# Redesigning a minibinder against invasion protein IalB

The target is invasion protein IalB from Oxalobacteraceae.

Target sequence: MTRLLMLSTLLALAPAAVADDDFSGAWVASLCPPGVQRESGQCANFVLELHQQDDRLCGAHLFSTAGAERIDEGAAPSISGEISNGVVNAIAISGRAPIRVRAEIRKSGATLQWLRQDNPRGDYLLPPSARLTKARKKTLFAPLFEQELKAACSSVFAMAAEAAARQKAQQAAPDTSGRTGTPPEPPTR

Starting minibinder sequence: MDILEYIREFLRKKGLRLLRMDVREAERGETYIVRAVDDDGDEYRVFFFVFRDDDEVDIEVLILE

Computed backbone of the complex, before any changes:
Amino acid sequence: MTRLLMLSTLLALAPAAVADDDFSGAWVASLCPPGVQRESGQCANFVLELHQQDDRLCGAHLFSTAGAERIDEGAAPSISGEISNGVVNAIAISGRAPIRVRAEIRKSGATLQWLRQDNPRGDYLLPPSARLTKARKKTLFAPLFEQELKAACSSVFAMAAEAAARQKAQQAAPDTSGRTGTPPEPPTR
Amino acid sequence: MDILEYIREFLRKKGLRLLRMDVREAERGETYIVRAVDDDGDEYRVFFFVFRDDDEVDIEVLILE
Repeated sequence: MTRLLMLSTLLALAPAAVADDDFSGAWVASLCPPGVQRESGQCANFVLELHQQDDRLCGAHLFSTAGAERIDEGAAPSISGEISNGVVNAIAISGRAPIRVRAEIRKSGATLQWLRQDNPRGDYLLPPSARLTKARKKTLFAPLFEQELKAACSSVFAMAAEAAARQKAQQAAPDTSGRTGTPPEPPTR
Repeated sequence: MDILEYIREFLRKKGLRLLRMDVREAERGETYIVRAVDDDGDEYRVFFFVFRDDDEVDIEVLILE
């Protein structure tokens, strides 16, 4: 009895979402029209600058059109979300208009797959899909970029942790509203 | 503001030498598309998005490998 309870307690104390920092970094996609080479300079570019902490993601974004005529950009936390079962369920906030776009972000080997989950009306430039690769040169992106991104994301992560703690405390409290649980039943026939 | 001076100083601070610069009209101003090289011979595309609103000028920078 006691040994089984100790094993159950150890499993319950395991961090629920100890996630790697696989999503952290600067990620870039070139989105080329058919028949257009990346080196031509005629491709759209999509950049995600991401910082992962535990099961939370926070970041900045920039999209530029193929002619570099228009952009959609946002400083952190223009990208934010939760990581569940290896998938980020993200909200992206457009820099062009007060528009929130849902997206999934998945790791696929050395790349990220971005997939937009809705299509709200308005003037935003966030692509329906993209495959992003991690930027190779840390010296141009890493030390100052990482510190600035971490600082911008710190309050978002603190608020998320506080909200999770409140939700956990509420779930531990007895639920008296459910004990009268006899809703009106619709006819089955 | 002198955009060319800004670009030259930005590249200098990043240890990048200018190889080519193209300028394109943009929705809110213009975009400078720079090809540059570091001391190791690695090439970069550096975008300077210039936004003009009356007397104000803002610049957003993107560096791609």

All structures and outcomes described here are computational predictions of the binding interface, not measurements.

## Candidate 1: R45H

Replacing R45 with histidine, on the binder's third strand, is predicted to be advantageous. The arginine only grazes target S30, R38 and N45, whereas the histidine rests against target E39 and G41 and hydrogen bonds to their backbones. A compact polar ring probably fits this exposed backbone better than a long, flexible side chain. R45H becomes part of the parent sequence.

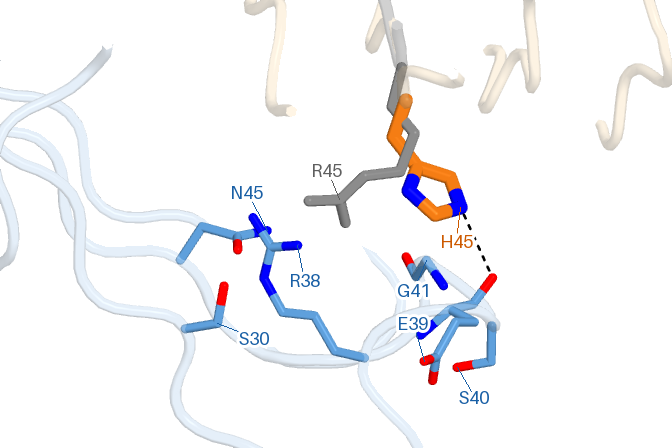
R45H, with the old side chain in gray, the new one in orange, and target residues including R38, E39 and G41 in blue. Here and below, any dashes link polar atoms that lie close in one sampled model; only those that persist from model to model count as bonds in the text.

## Candidate 2: A36N

With A36N, on the second strand, predicted affinity falls sharply. The alanine has no lasting contact with the target, yet the model cannot place the variant reliably. The contacts do not explain this loss.

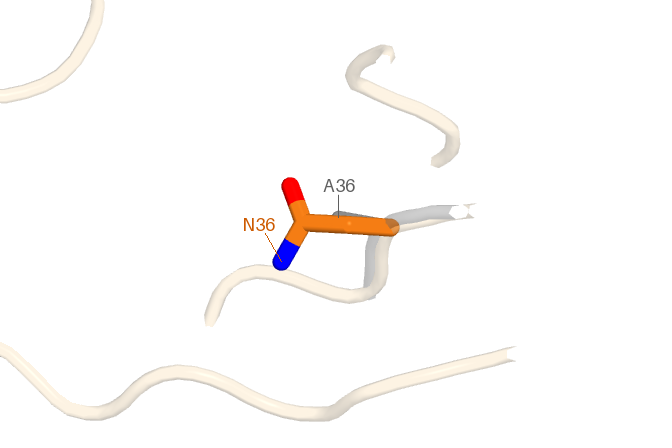
A36N laid onto the parent's pose, with no target residue close enough to draw.

## Candidate 3: L64H

L64H, on the fourth strand, is predicted to be very damaging. The leucine sits against target V28 and N45, and with histidine no dependable binding arrangement emerges. A flat, polar ring may be a poor substitute for an aliphatic side chain on this patch, so L64 stays.

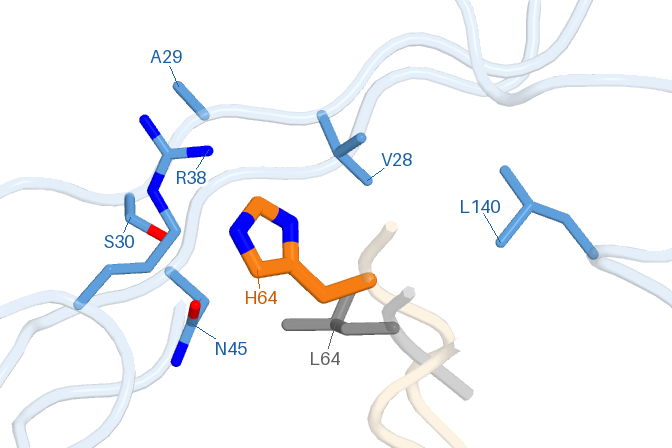
L64H among target residues including V28, N45 and L140.

## Candidate 4: Y44I

The third-strand replacement Y44I makes the design much less likely to bind, by the model. The tyrosine merely brushes target T139, but with isoleucine the binder's whole placement becomes uncertain. So light a contact hardly accounts for that; perhaps the ring also supports the binder's own fold.

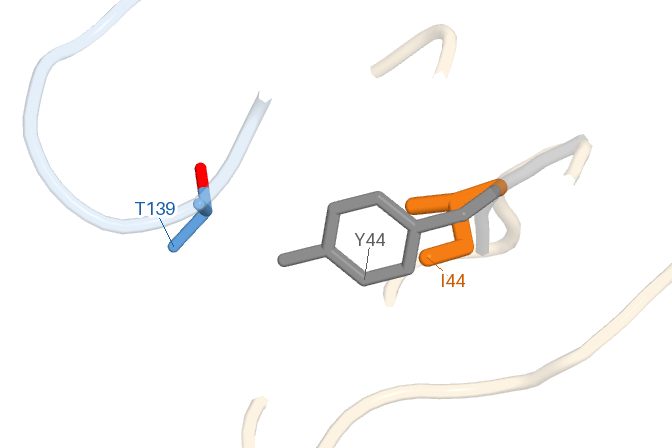
Y44I laid onto the parent's pose, beside target T139.

## Candidate 5: I63L

Predicted affinity is far lower with I63L, on the fourth strand. The isoleucine lightly touches target T139 and L140, while the leucine keeps no consistent contact and the binder shifts position. The two are isomers, so shape is the likely issue: isoleucine branches next to the backbone, which generally suits a strand.

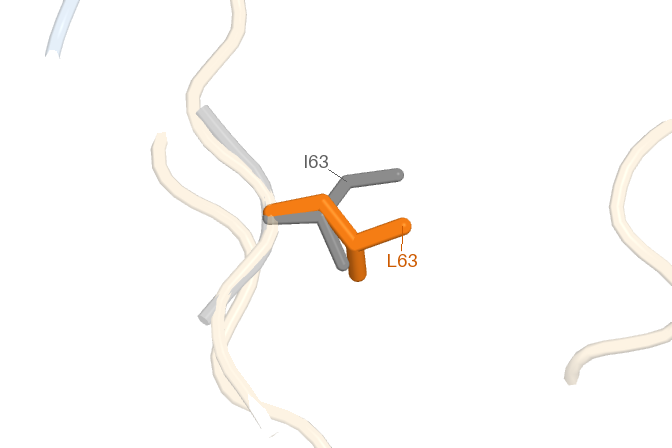
I63L with the parent laid onto the candidate's pose, and no target residue close enough to draw.

## Candidate 6: L64E

Glutamate at binder position 64 is predicted to be very harmful. The leucine's fit against target V28 and N45 gives way to a complex the model cannot settle. Burying a charge is costly, and together with L64H this suggests that the site prefers a nonpolar side chain.

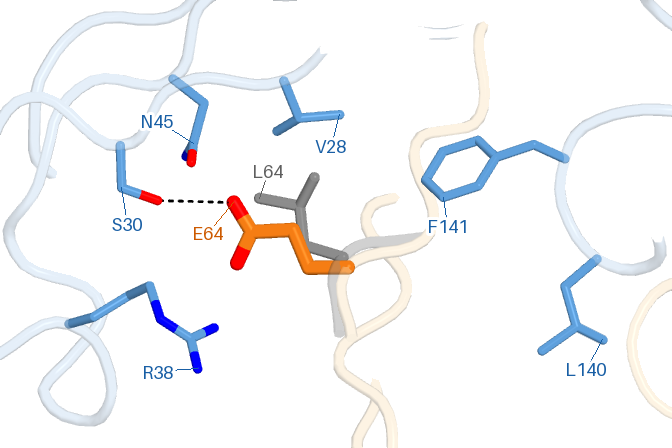
L64E with nearby target residues including V28, R38 and N45.

## Candidate 7: E25P

Predicted affinity rises with E25P, on the first strand. Both residues only skim target E69, so the contacts offer no clear explanation. Proline may stiffen the approach to the binder loop carrying A26 and E27, or removing a negative charge near target E69 may help. The parent sequence now carries E25P/R45H.

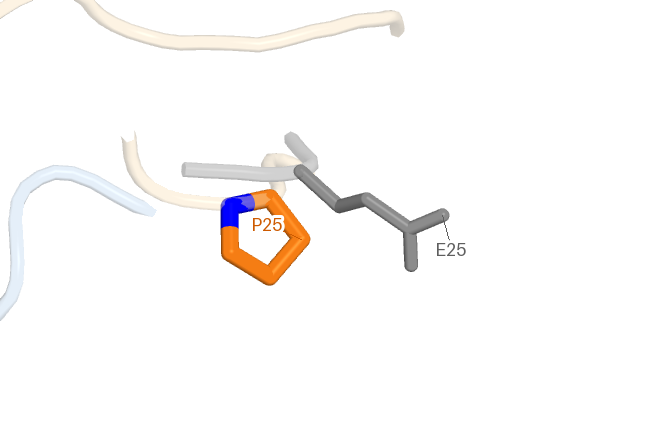
E25P, with no target residue near enough to appear.

## Candidate 8: A36N

Made on the updated parent sequence, A36N is again predicted to be very damaging. The alanine still has no regular partner on the target, and the variant again lacks a reliable placement. The effect may be indirect, acting through the binder's sheet, and E25P does not offset it.

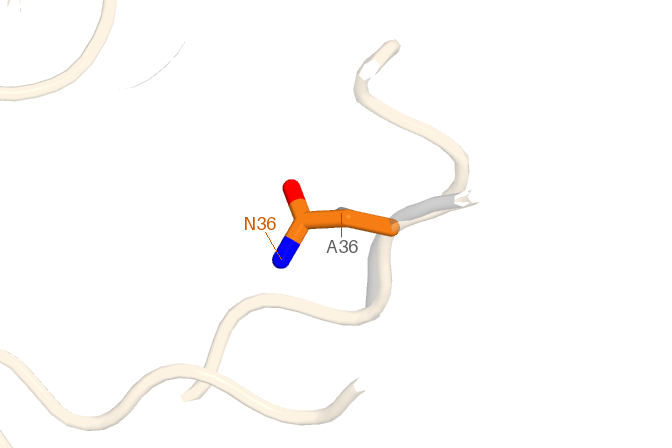
A36N superposed on the parent's pose, with no target residue in drawing range.

## Candidate 9: I3V/A36N/F47E

By the model, I3V/A36N/F47E is far less likely to bind. Binder I3, in the helix, and A36 make no sustained target contact, while F47 on the third strand lies against target G41. The variant has no convincing bound position. Trading an aromatic face for a charge could contribute, but A36N is already harmful alone, so the blame cannot be divided.

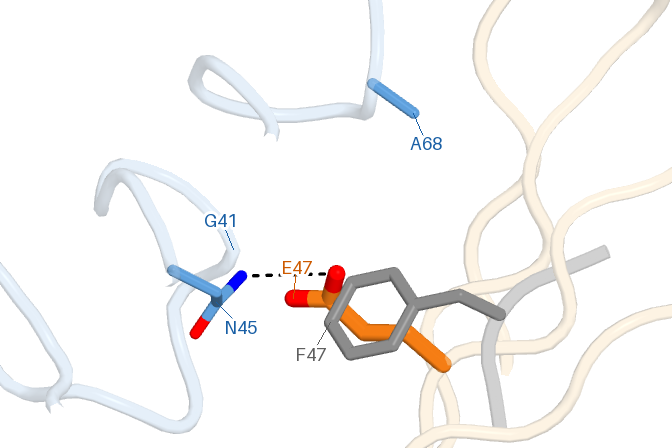
F47E with target G41, N45 and A68.

## Candidate 10: A26D

The loop replacement A26D lowers predicted affinity steeply. The alanine nestles against target E69, and with aspartate the model loses a clear binding mode. Repulsion between the acidic side chains is plausible, as is a simple lack of room.

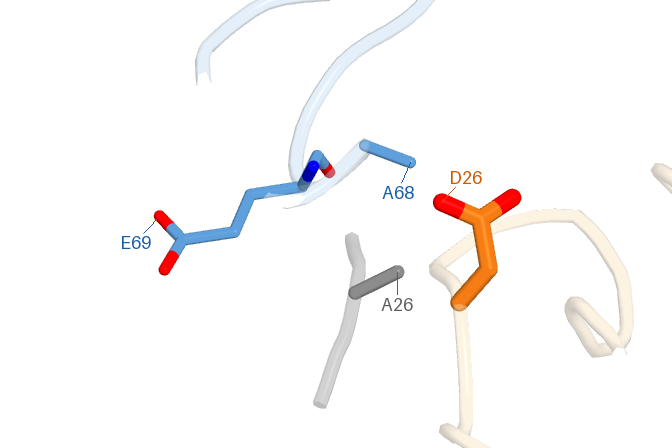
A26D beside target A68 and E69.

## Candidate 11: I33Y

I33Y, on the second strand, is predicted to be strongly harmful. The isoleucine leans on target G41, whereas the tyrosine variant cannot be positioned with confidence. Glycine lets a partner come very close to the backbone, and a long aromatic side chain may not fit that gap.

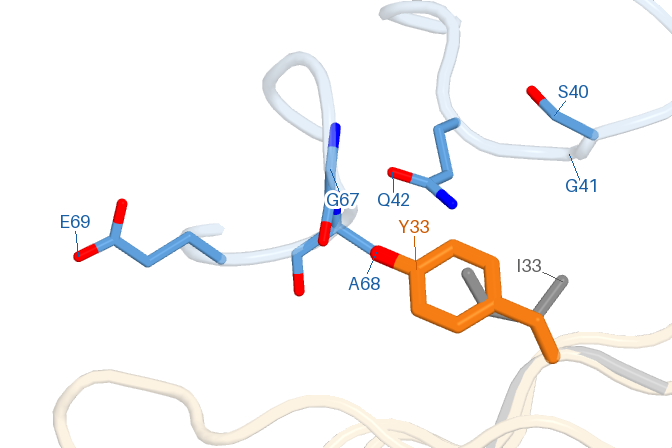
I33Y laid onto the parent's pose, near target residues including G41, Q42 and A68.

## Candidate 12: D22E/F47E/I63L

Combining D22E/F47E/I63L gives much lower predicted affinity. Binder position 22, on the first strand, has no stable target contact either way. Binder E47 gives up the phenylalanine's contact with target G41, instead hydrogen bonding to target S64 and touching A68. Binder L63 meets target L140 but lacks the backbone hydrogen bond that I63 makes to it in the current parent.

Elsewhere, binder L62 gains contact with target N45 and L62, but binder I33 loses target G41 and binder H45 loses target E39. The new contacts apparently cannot repay these losses, though no single replacement can be held responsible.

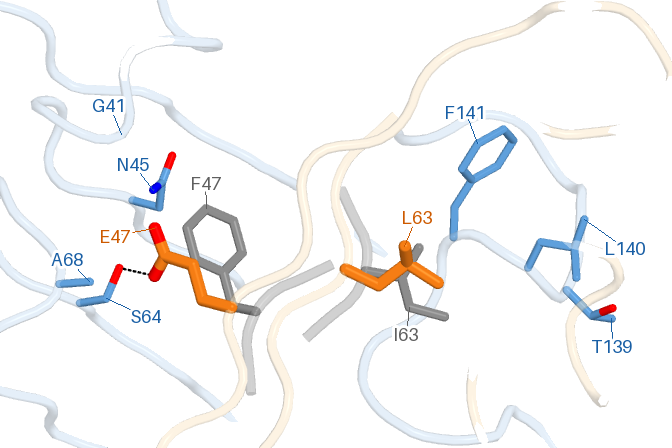
F47E/I63L with target residues including G41, S64, A68 and L140.

## Candidate 13: R20H/H45A/L62V

R20H/H45A/L62V is predicted to be highly damaging. In the parent, both R20 on the first strand and H45 hydrogen bond to the backbone of target E39, and H45 also bonds to target G41. Neither replacement holds on to the target. On the fourth strand, binder position 62 trades target V47 for target L62 and F141.

Binder F10, Y44 and F47 pick up target A142, K137 and A68, respectively. Releasing the backbone around target E39 plausibly outweighs those gains, although the replacements are not tested separately.

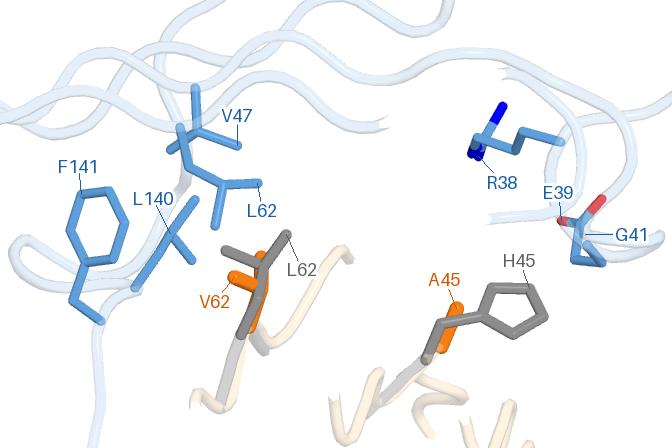
H45A/L62V with target residues including E39, G41, V47 and F141.

## Candidate 14: E65P

At the binder's C-terminus, E65P is predicted to be tolerated, with no clear change. The glutamate lies along target A135, R136 and K137, hydrogen bonding to the backbones of R136 and K137; proline touches target L140 instead. Meanwhile binder Y44 gains a hydrogen bond to target K137, binder F49 reaches target L62, and binder E60 no longer sits close to the like-charged target E73. These changes may roughly cancel, and the parent sequence keeps E65.

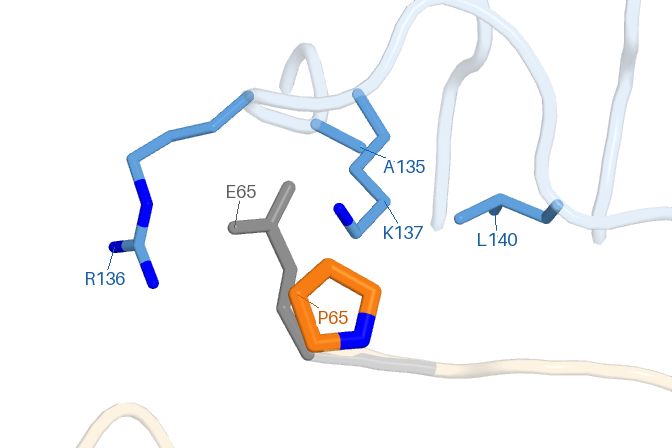
E65P with target A135, R136, K137 and L140.

## Candidate 15: A26I

Predicted affinity drops heavily with A26I. In place of the alanine's contact with target E69, the model finds no trustworthy arrangement. Since both a charged and a hydrophobic replacement do badly at this loop position, limited space is a better common explanation than charge.

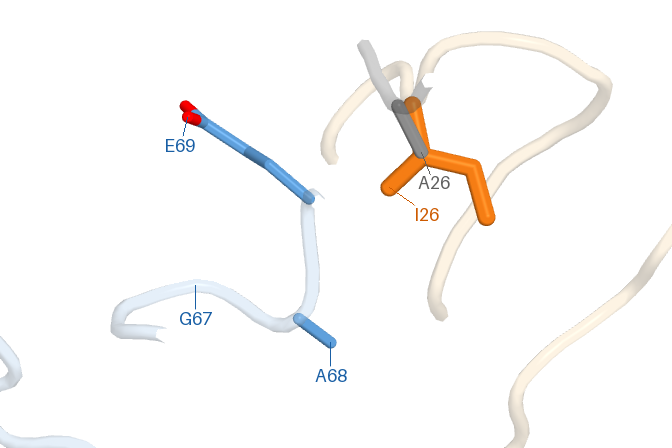
A26I next to target G67, A68 and E69.

## Candidate 16: L64V

L64V is predicted to be harmless, leaving the design about level with its parent. The shorter valine only just reaches target V28, N45 and L140, while binder F47 gains contact with target A68. Set beside histidine and glutamate, this suggests that aliphatic character matters more here than length. The parent sequence retains leucine.

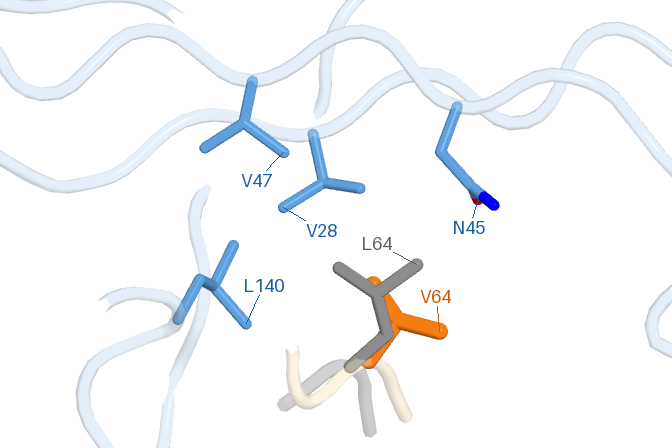
L64V among target V28, N45, V47 and L140.

## Candidate 17: K14Q/A36N/E60T

Predicted affinity is higher with K14Q/A36N/E60T. In the binder's helix, Q14 brushes target P143 as the lysine does, and position 36 still has no persistent target contact. On the fourth strand, E60 holds a negative charge near target E73, whereas T60 hydrogen bonds to E73 and fits against both it and target I71. Binder I63 also gains contact with target K137, while binder H45 loses its hydrogen bond to target G41.

Turning repulsion into a hydrogen bond is an appealing explanation, but no candidate isolates E60T. Nor do the contacts reveal why A36N is accommodated in this company. All three replacements enter the parent sequence.

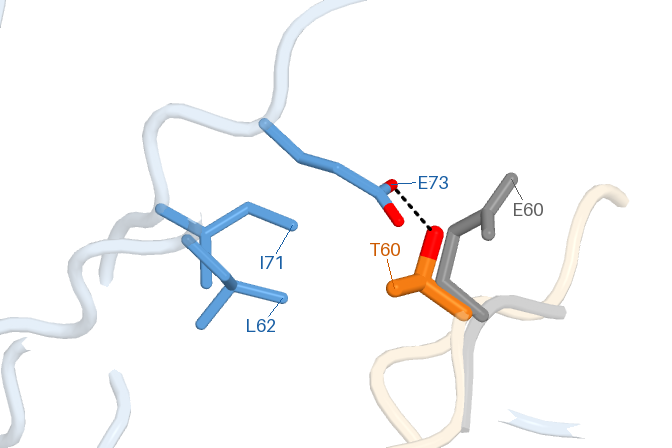
E60T with target L62, I71 and E73.

## Candidate 18: F51Y

F51Y, on the third strand, leaves predicted affinity essentially unchanged. The phenylalanine rests on target I71, and the tyrosine makes no durable contact. The loss may matter little because binder F49 and T60 also cover that residue. The replacement is not carried forward.

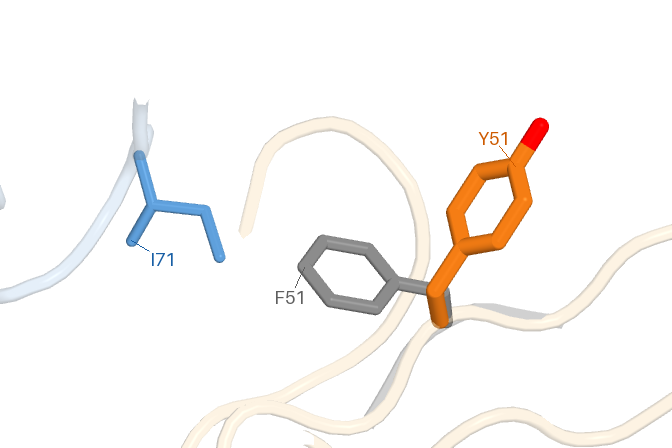
F51Y beside target I71.

## The final design and what IalB wants

The best design is candidate 17, which carries K14Q/E25P/A36N/R45H/E60T. Its predicted affinity is far higher than the starting design's, and its interface is modelled with confidence.

Final sequence: MDILEYIREFLRKQGLRLLRMDVRPAERGETYIVRNVDDDGDEYHVFFFVFRDDDEVDITVLILE

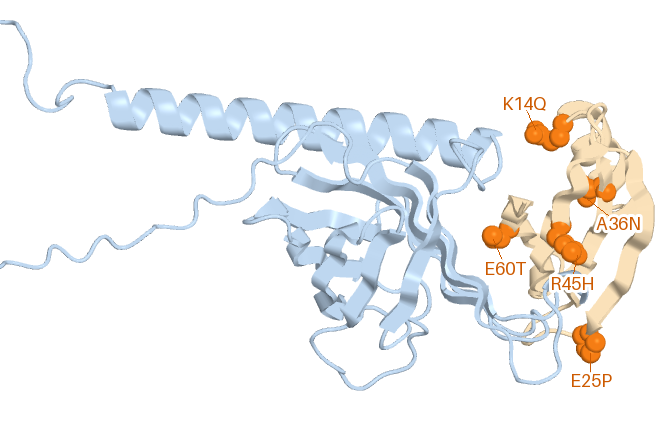
The whole final complex, with the target in pale blue, the binder in pale orange, and side chains that differ from the start as orange spheres.

The predictions favor a binder that engages the target's exposed backbone. Around target E39 and G41, that means a compact hydrogen-bonding histidine at binder position 45, supported by hydrophobic I33 and F47. Along target A68 and E69, it means a small residue at binder position 26, with E27 and T31 bonding to the target backbone and E27 forming a salt bridge to target R96. Proline is favored at binder position 25.

On the binder's fourth strand, the predictions favor aliphatic side chains: L62 against target V47 and L140, I63 bonding backbone to backbone with target L140, and leucine or valine at position 64 by target V28 and N45. Opposite target E73, the best design has a neutral, hydrogen-bonding threonine, though it arrives with other replacements. Acidic binder residues D42 and E65 pair with target R136, but position 65 also tolerates proline, just as position 51 tolerates tyrosine.

The model argues against polar or charged residues at binder position 64, larger ones at 26, tyrosine at 33, and changes that release the backbone of target E39. It also discourages Y44I, I63L and A36N alone, a reminder that positions with little direct contact can still decide whether a design is predicted to bind.